# A nanobody against a MoaD/ThiS family protein, swap by swap

A loop phenylalanine, set between an asparagine and a short helical turn, was the most distinctive residue of this site on a MoaD/ThiS family protein from a Candidatus Bathyarchaeota archaeon.

Target sequence: MEVRIRYLSREMAKLFGSDKKREIISLSDNAKYEDLLNLLNEKYKKAVETLYGGKYREMMSDVFMFICEGNFVEGMSDKKINPNSEVLVAYADIGG

Starting nanobody: EVQLVESGGGLVQAGGSLRLSCVASGITVEGSVFAWYRQPPGNERDWVATIANDGTRYADSVKGRFTVSRDNAKNTLYLQMNSLEPEDTATYYCWDVYRNIWGQGTLVTVSS

Predicted structure:
């Protein structure tokens, strides 16, 4: 399945290795939101290492929130992805 | 046309309470995602809280002191601020997350 991702800014998109505010990610047809969050976390870790090098310690879940169909994605991580929906990536300065 | 209008800001003593309102027009607050941000004088906007259908998230600096709610009948979002500290002094903005629309802000000044 193809999953649509929307970042609120190009600067945010760079933290996930994207040069555009909208991105399409391919996952298995039975993927759950947990699988998407894991893939986004891998993209984040790779991009942050490239941009900042060394010991950047901020966890993805401490910096961002993920919203789909008006809900927090973490609250439905065990549910199958709705292929007709868009996942929004927004800043959440949750702090430590 | 979508508009967000904040109100309820003012001068309050440390330890006091204040409730901010954000009135939406052109969209309904029910079923949508909104956030509160604040901008301290001379600083960047900081995230305060986000309300979604399935819950609310808060910045650590305000957790336990601030509460976000919505009144669907009045198409209004609220930010209840308790135990205010001078560090809470800022212009407070509500934000429609999906439409990327900001209100004009309301100033909160917390004096010691």
């Amino acid at each position: 399945m193809e999953v649509r991702i929307r970042y609120l800014s190009r600067e945010m998109a760079k933290l996930f290795g994207s040069d555009k505010k909208r991105e399409i990610i391919s996952l298995s047809d039975n993927a759950k939101y947990e699988d998407l969050l894991n893939l986004l976390n891998e993209k984040y870790k790779k991009a942050v290492e490239t941009l900042y090098g060394g010991k950047y310690r901020e966890m993805m879940s401490d910096v961002f929130m993920f919203i789909c169909e008006g809900n927090f994605v973490e609250g439905m991580s065990d549910k199958k992805i709705n292929p007709n929906s868009e996942v929004l990536v927004a800043y959440a300065d949750i702090g430590g | 046309e979508v508009q967000l209008v904040e109100s309820g800001g003012g001068l309050v003593q440390a330890g006091g309470s204040l409730r901010l309102s954000c009135v939406a027009s052109g969209i309904t607050v029910e079923g949508s995602v909104f956030a509160w941000y604040r901008q301290p004088p001379g600083n960047e906007r900081d995230w305060v809280a986000t309300i979604a259908n399935d819950g609310t998230r808060y910045a650590d600096s305000v957790k336990g002191r601030f509460t976000v709610s919505r009144d669907n009948a009045k198409n209004t979002l609220y930010l209840q601020m308790n135990s205010l500290e001078p560090e809470d002094t800022a212009t407070y903005y509500c934000w429609d997350v999906y439409r990327n629309i900001w209100g004009q802000g309301t100033l909160v000044t917390v004096s010691s």

In the starting model, the binder's CDR2 lay against target Gly70, Asn71 and Phe72 and reached Glu74. CDR3 met target strand residues Arg6, Ile67 and Leu88, while framework side chains approached the target's C-terminal stretch. Numbering is sequential along each chain and follows no antibody scheme.

Nothing was measured: the structures were predicted, and each change in binding reflects how the predicting model rated that variant's interface.

## Step 1: Tyr98Ala

Binder Tyr98, in CDR3, rested on target Ile67 and Leu88 and hydrogen-bonded to the backbone of Glu69 and Gly70. Trimmed to alanine, the variant ranked about level with the starting design, which stayed the current lead. Only the position's main-chain bond to target Arg6 survived, suggesting that the ring and hydroxyl had offered little net benefit.

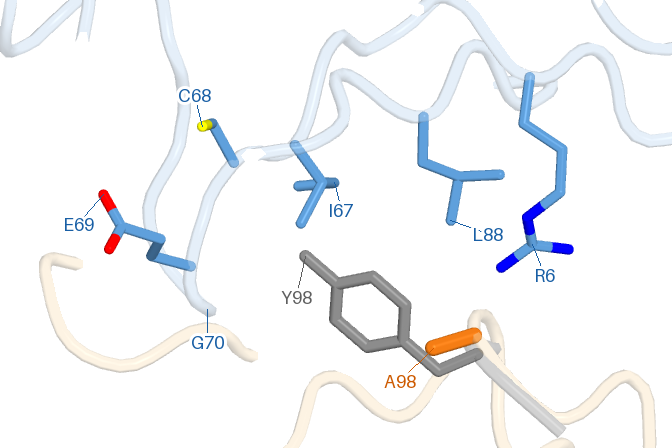
Tyr98Ala near target Arg6, Ile67 and Leu88, with the old side chain gray, the new one orange and target residues blue. Throughout, dashed lines are the polar contacts of just the one model drawn; only those that persist from model to model count as bonds in the text.

## Step 2: Asp54Trp

Tryptophan replaced the binder's CDR2 Asp54, which touched target Asn71 and Phe72 and hydrogen-bonded to the Phe72 backbone. The variant scored far below the current lead. It could not be placed reliably, but an indole would plausibly be too bulky where a short polar group had approached the main chain.

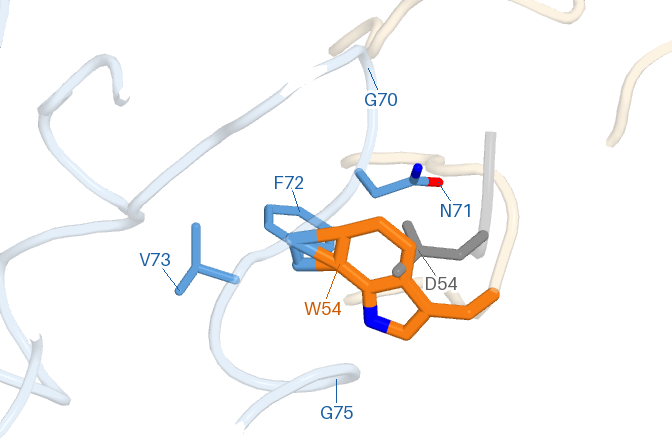
Asp54Trp beside target Asn71, Phe72 and Val73.

## Step 3: Val33Trp and Arg57Asn

Binder Val33, in CDR1 against target Ile67 and Gly70, became tryptophan. CDR2 Arg57, which lay on target Phe72 and formed a salt bridge with Glu74, became asparagine. The predicted effect was strongly negative, and the binding geometry was uncertain. Crowding, loss of the charge pair, or both could have been responsible.

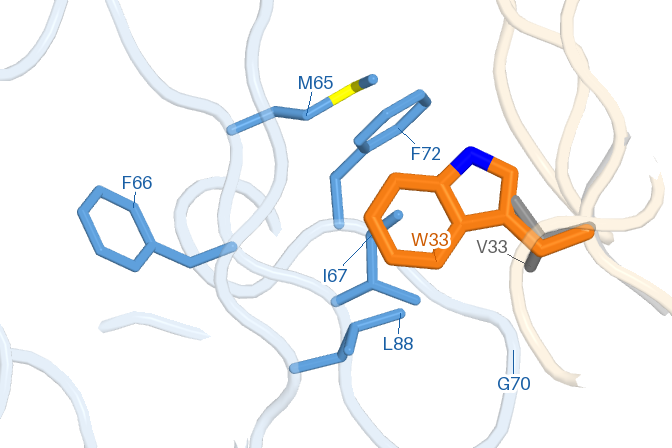
Val33Trp, overlaid on the earlier design's pose, near target Met65, Ile67 and Gly70.

## Step 4: Asp54Thr

Binder Asp54, against target Asn71 and Phe72, was next swapped for threonine. This ranked lower, and the starting design remained the current lead. No dependable pose emerged. Threonine is small and polar, but its branched side chain may lack the reach to bond as aspartate did.

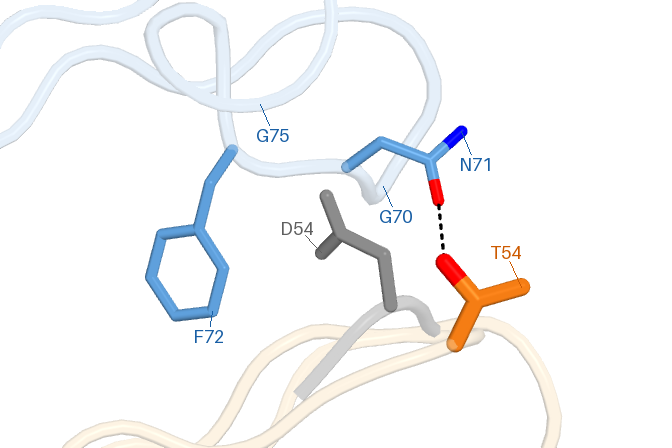
Asp54Thr with target Asn71, Phe72 and Gly75.

## Step 5: Thr50Ser and Asn53Lys

In the binder's CDR2, Thr50, touching target Met65 and Phe72, became serine, and Asn53, hydrogen-bonded to target Gly70, became lysine. The pair scored above the starting design and became the current lead.

Ser50 kept Phe72 but gave up Met65. Lys53 preserved the bond between its main chain and that of Gly70, bonded to the target's Glu69 backbone, and lay along Gly70 and Asn71. Elsewhere, binder Tyr37 met target Ala92, and binder Val97 met Met65. The interface may have settled more comfortably, though neither swap could be credited alone.

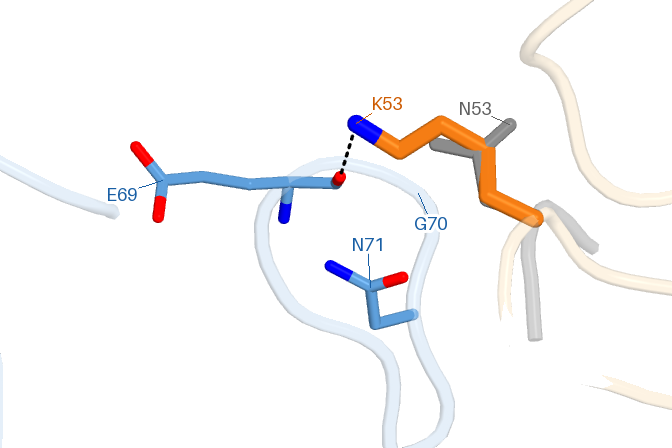
Asn53Lys alongside target Glu69, Gly70 and Asn71.

## Step 6: Val33His and Ser50Thr

Histidine replaced binder Val33 against target Ile67 and Gly70, while binder Ser50, on Phe72, returned to threonine. The variant ranked far lower than the current lead and had no trustworthy pose. Threonine had been accommodated at the start, so suspicion fell on the larger, more polar histidine, although it was never tested alone.

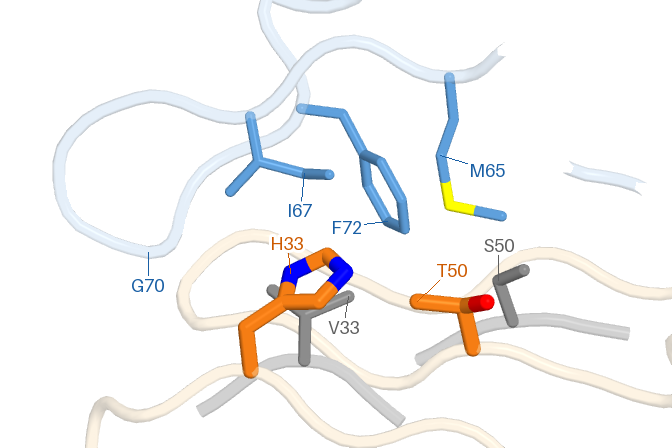
Val33His and Ser50Thr facing target Met65, Ile67, Gly70 and Phe72.

## Step 7: Asp54Arg and Val97Pro

Binder Asp54, now touching target Asn71 and bonded to the Phe72 backbone, became arginine, and CDR3 Val97, on target Met65, became proline. Together they had a large negative predicted effect, and the contacts were unresolved. Arginine may have been too long, and proline may have distorted CDR3 beside its main-chain bond to target Arg6.

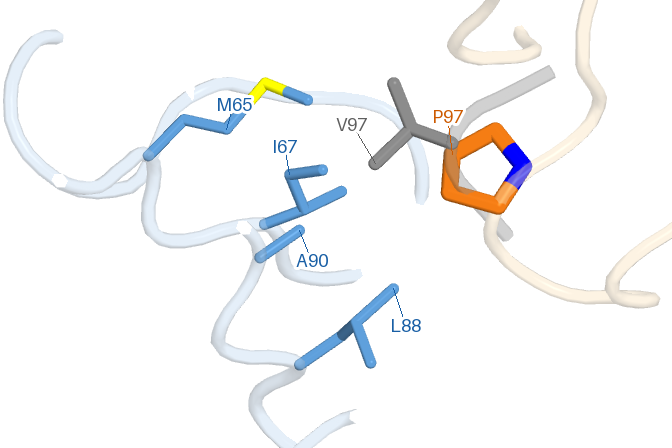
Val97Pro near target Met65, Ile67, Leu88 and Ala90.

## Step 8: Arg57Gln

Binder Arg57, the partner of target Phe72 and Glu74, was changed alone to glutamine. The result scored far below the current lead. Gln57 still touched Phe72, and binder Trp47 gained contact with target Asp93, but the salt bridge was gone. That pointed to the charge pair as arginine's main contribution, one a shorter, neutral amide could not supply.

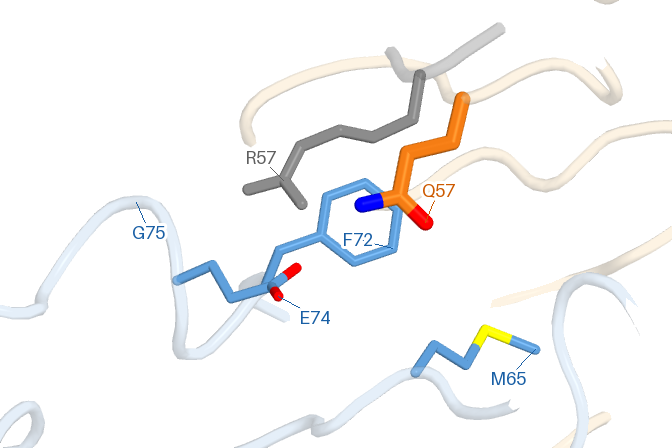
Arg57Gln opposite target Phe72 and Glu74.

## Step 9: Asp54Asn

Binder Asp54, beside target Asn71 and bonded to the Phe72 backbone, was swapped for its amide, asparagine. The predicted effect was positive, and the swap joined Ser50 and Lys53 in the current lead.

Asn54 kept those interactions and also pressed against Phe72. Binder Tyr98 gained a bond to the target's Glu69 backbone, while binder Tyr37 lost its packing against Ala92. Asparagine probably preserved the useful shape while avoiding the cost of partly burying a charge.

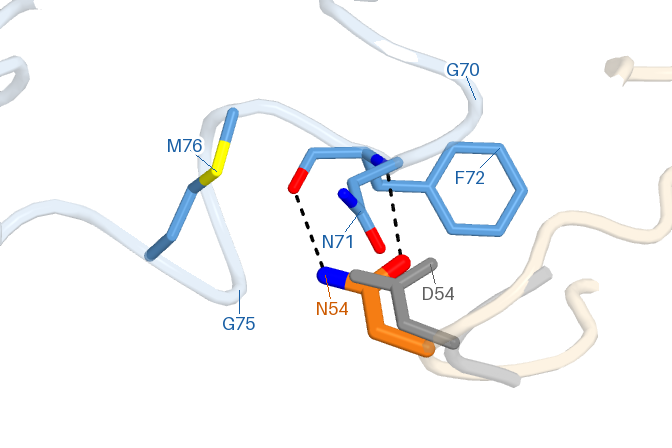
Asp54Asn among target Asn71, Phe72, Gly75 and Met76.

## Step 10: Asn54Met and Thr56Val

Methionine replaced binder Asn54 on target Asn71 and Phe72, and valine replaced CDR2 Thr56, which only grazed Phe72. This more hydrophobic pair ranked far lower, with no reliable placement. Losing the polar group that bonded to the target backbone was a likely cause, though Val56 may have contributed.

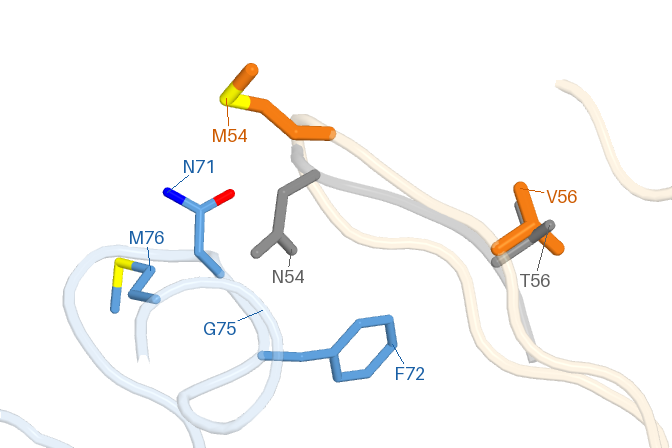
Asn54Met and Thr56Val near target Asn71, Phe72 and Met76.

## Step 11: Tyr98Glu

Binder Tyr98, which lay on target Ile67 and Leu88 and now bonded to the backbone of Cys68, Glu69 and Gly70, became glutamate. The variant ranked higher and took over as the current lead.

Glu98 shed those loop bonds but retained the main-chain bond to target Arg6 and, unlike alanine, the contact with Ile67 and Leu88. Its methylenes may have supplied enough packing while its charge suited the nearby Arg6. No salt bridge was modelled, however, so the contacts did not fully explain the gain.

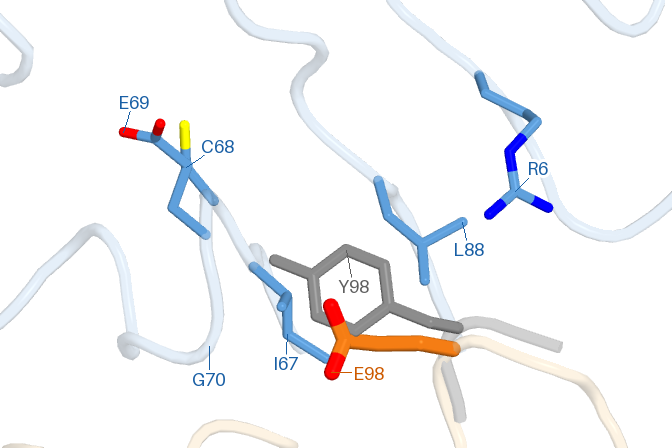
Tyr98Glu with target Arg6, Ile67, Glu69 and Leu88.

## Step 12: Asn54Arg and Arg57Tyr

Binder Asn54, bonded to the target's Phe72 backbone, became arginine, while binder Arg57, paired with Glu74, became tyrosine. The design scored far below the current lead, and its pose was doubtful. An arginine at 54 apparently could not stand in for the one at 57, and either swap might have done the damage.

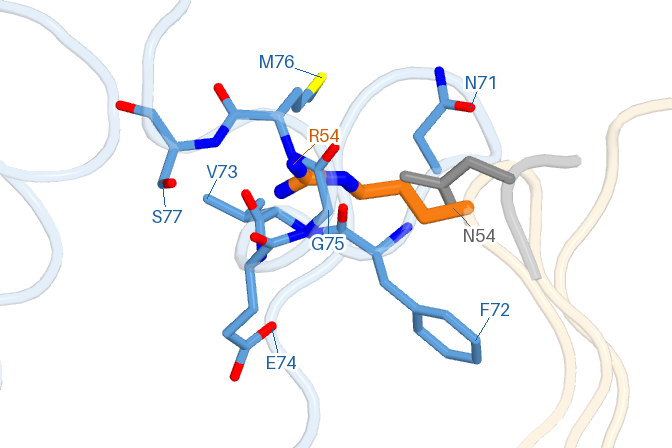
Asn54Arg, superimposed on the earlier design's pose, near target Asn71, Phe72 and Glu74.

## Step 13: Asn54Asp

With Glu98 in place, binder Asn54, on target Asn71 and Phe72, reverted to aspartate. The predicted effect was negative. Asp54 held the backbone bond and the Asn71 contact but no longer packed against Phe72. This mirrored step 9 and strengthened the case for a neutral amide.

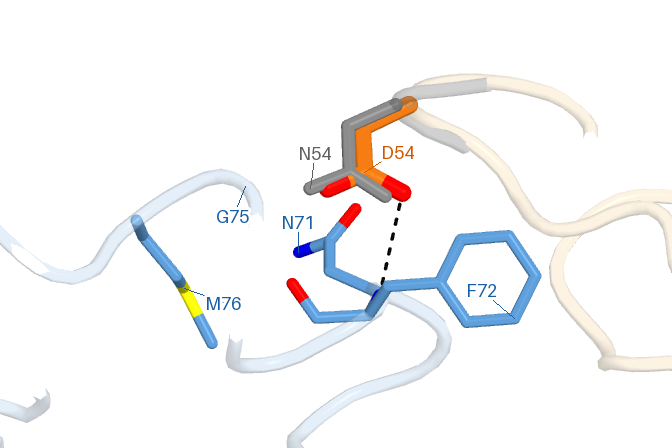
Asn54Asp next to target Asn71, Phe72 and Gly75.

## Step 14: Ser50Asn

Asparagine replaced binder Ser50, which touched target Phe72. The swap ranked lower than the current lead. Asn50 reached target Met65 as well as Phe72, so extra contact was no guarantee of improvement. An amide may have been poorly compensated for losing water between these nonpolar side chains.

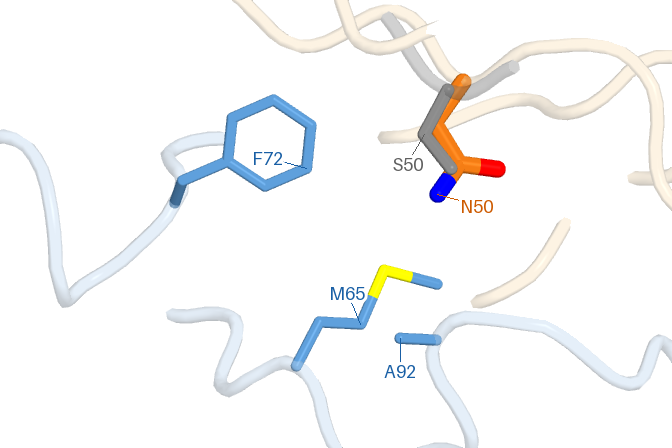
Ser50Asn with target Met65, Phe72 and Ala92.

## Step 15: Asn54Gly

Glycine removed the binder's Asn54 side chain from its place against target Asn71 and Phe72. The variant scored far below the current lead. Gly54 made only a main-chain bond to Asn71 and lost all hold on Phe72. Avoiding bulk was evidently not enough, and added loop flexibility may have compounded the loss.

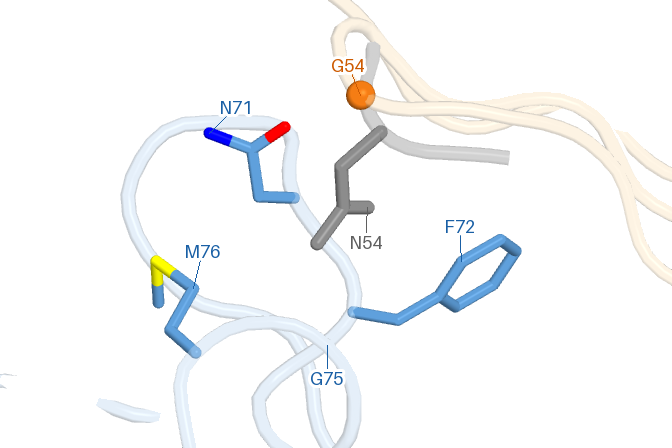
Asn54Gly beside target Asn71, Phe72 and Met76.

## Step 16: Glu98His and Asn100Phe

In CDR3, binder Glu98, which met target Arg6, Ile67 and Leu88, became histidine, and Asn100, just brushing target Leu8, became phenylalanine. A strongly negative predicted effect followed.

His98 stayed on Ile67 and Leu88 but lost the main-chain bond to Arg6. Phe100 settled against Leu8, while binder Trp95 lost its contact there. The new ring may have displaced Trp95 and shifted CDR3, but the effects of the swaps could not be separated.

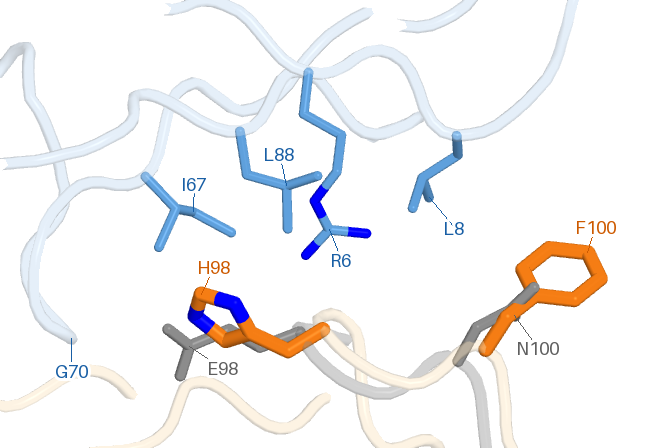
Glu98His and Asn100Phe near target Arg6, Leu8, Ile67 and Leu88.

## Step 17: Ala52Phe

Binder Ala52, in CDR2 against target Asn71 and Phe72, was enlarged to phenylalanine. It ranked far lower, leaving the current lead unchanged. Phe52 touched target Met65 and Phe72, but binder Ser50 lost Phe72 and binder Lys53 lost Asn71. The ring probably wedged its neighbours away from the target loop.

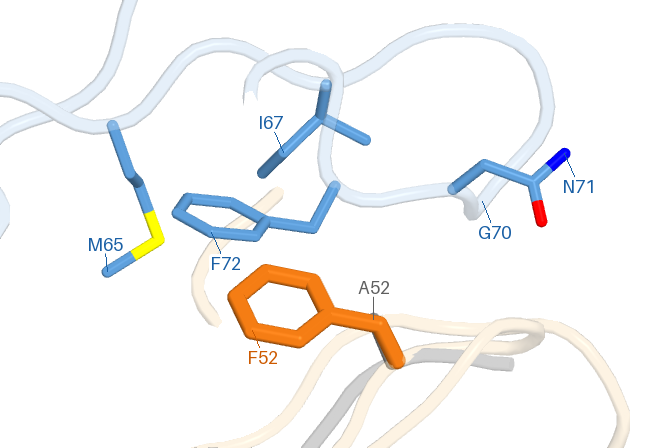
Ala52Phe facing target Met65, Asn71 and Phe72.

## The design with Thr50Ser, Asn53Lys, Asp54Asn and Tyr98Glu

The best design came from step 11 and carried these four swaps. It scored far above the start, although its predicted interface was only moderately confident.

Final sequence: EVQLVESGGGLVQAGGSLRLSCVASGITVEGSVFAWYRQPPGNERDWVASIAKNGTRYADSVKGRFTVSRDNAKNTLYLQMNSLEPEDTATYYCWDVERNIWGQGTLVTVSS

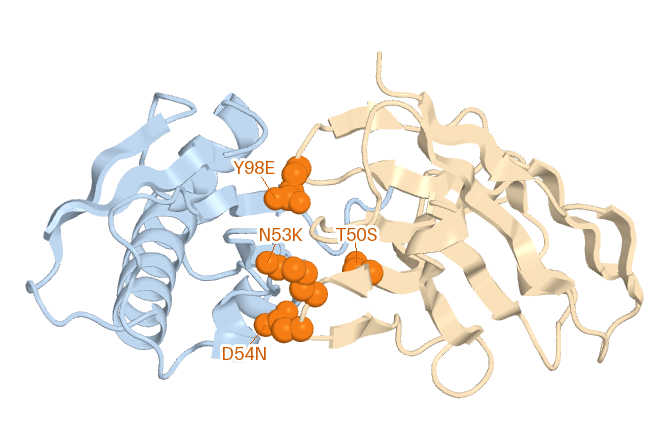
The final complex, with the target pale blue, the binder pale orange and the side chains changed from the start as orange spheres.

## What this target wants from a binder

The predictions favored a close-fitting CDR2 around target Phe72. The clearest preferences were binder Asn54, a short neutral amide bonded to the Phe72 backbone, and Arg57, a long cation reaching target Glu74. Small side chains suited binder positions 50 and 52. Lys53 followed the target loop from Glu69 to Asn71, but its benefit was seen only together with Ser50.

In CDR3, the predictions favored glutamate at 98, lying on target Ile67 and Leu88 with its main chain bonded to Arg6. Nonpolar contacts came from binder Val33 on Ile67, Val97 on Met65 and Ile67, and Trp95 on Leu8. Framework Tyr37, Glu44 and Trp47 met the target's C-terminal stretch, though their importance went untested.

The predictions argued against bulk at binder position 52, asparagine at 50, loss of the charge at 57, and every alternative tried to asparagine at 54. Rings at 33, proline at 97 and histidine at 98 with phenylalanine at 100 also looked unfavorable, on the weaker evidence of paired swaps.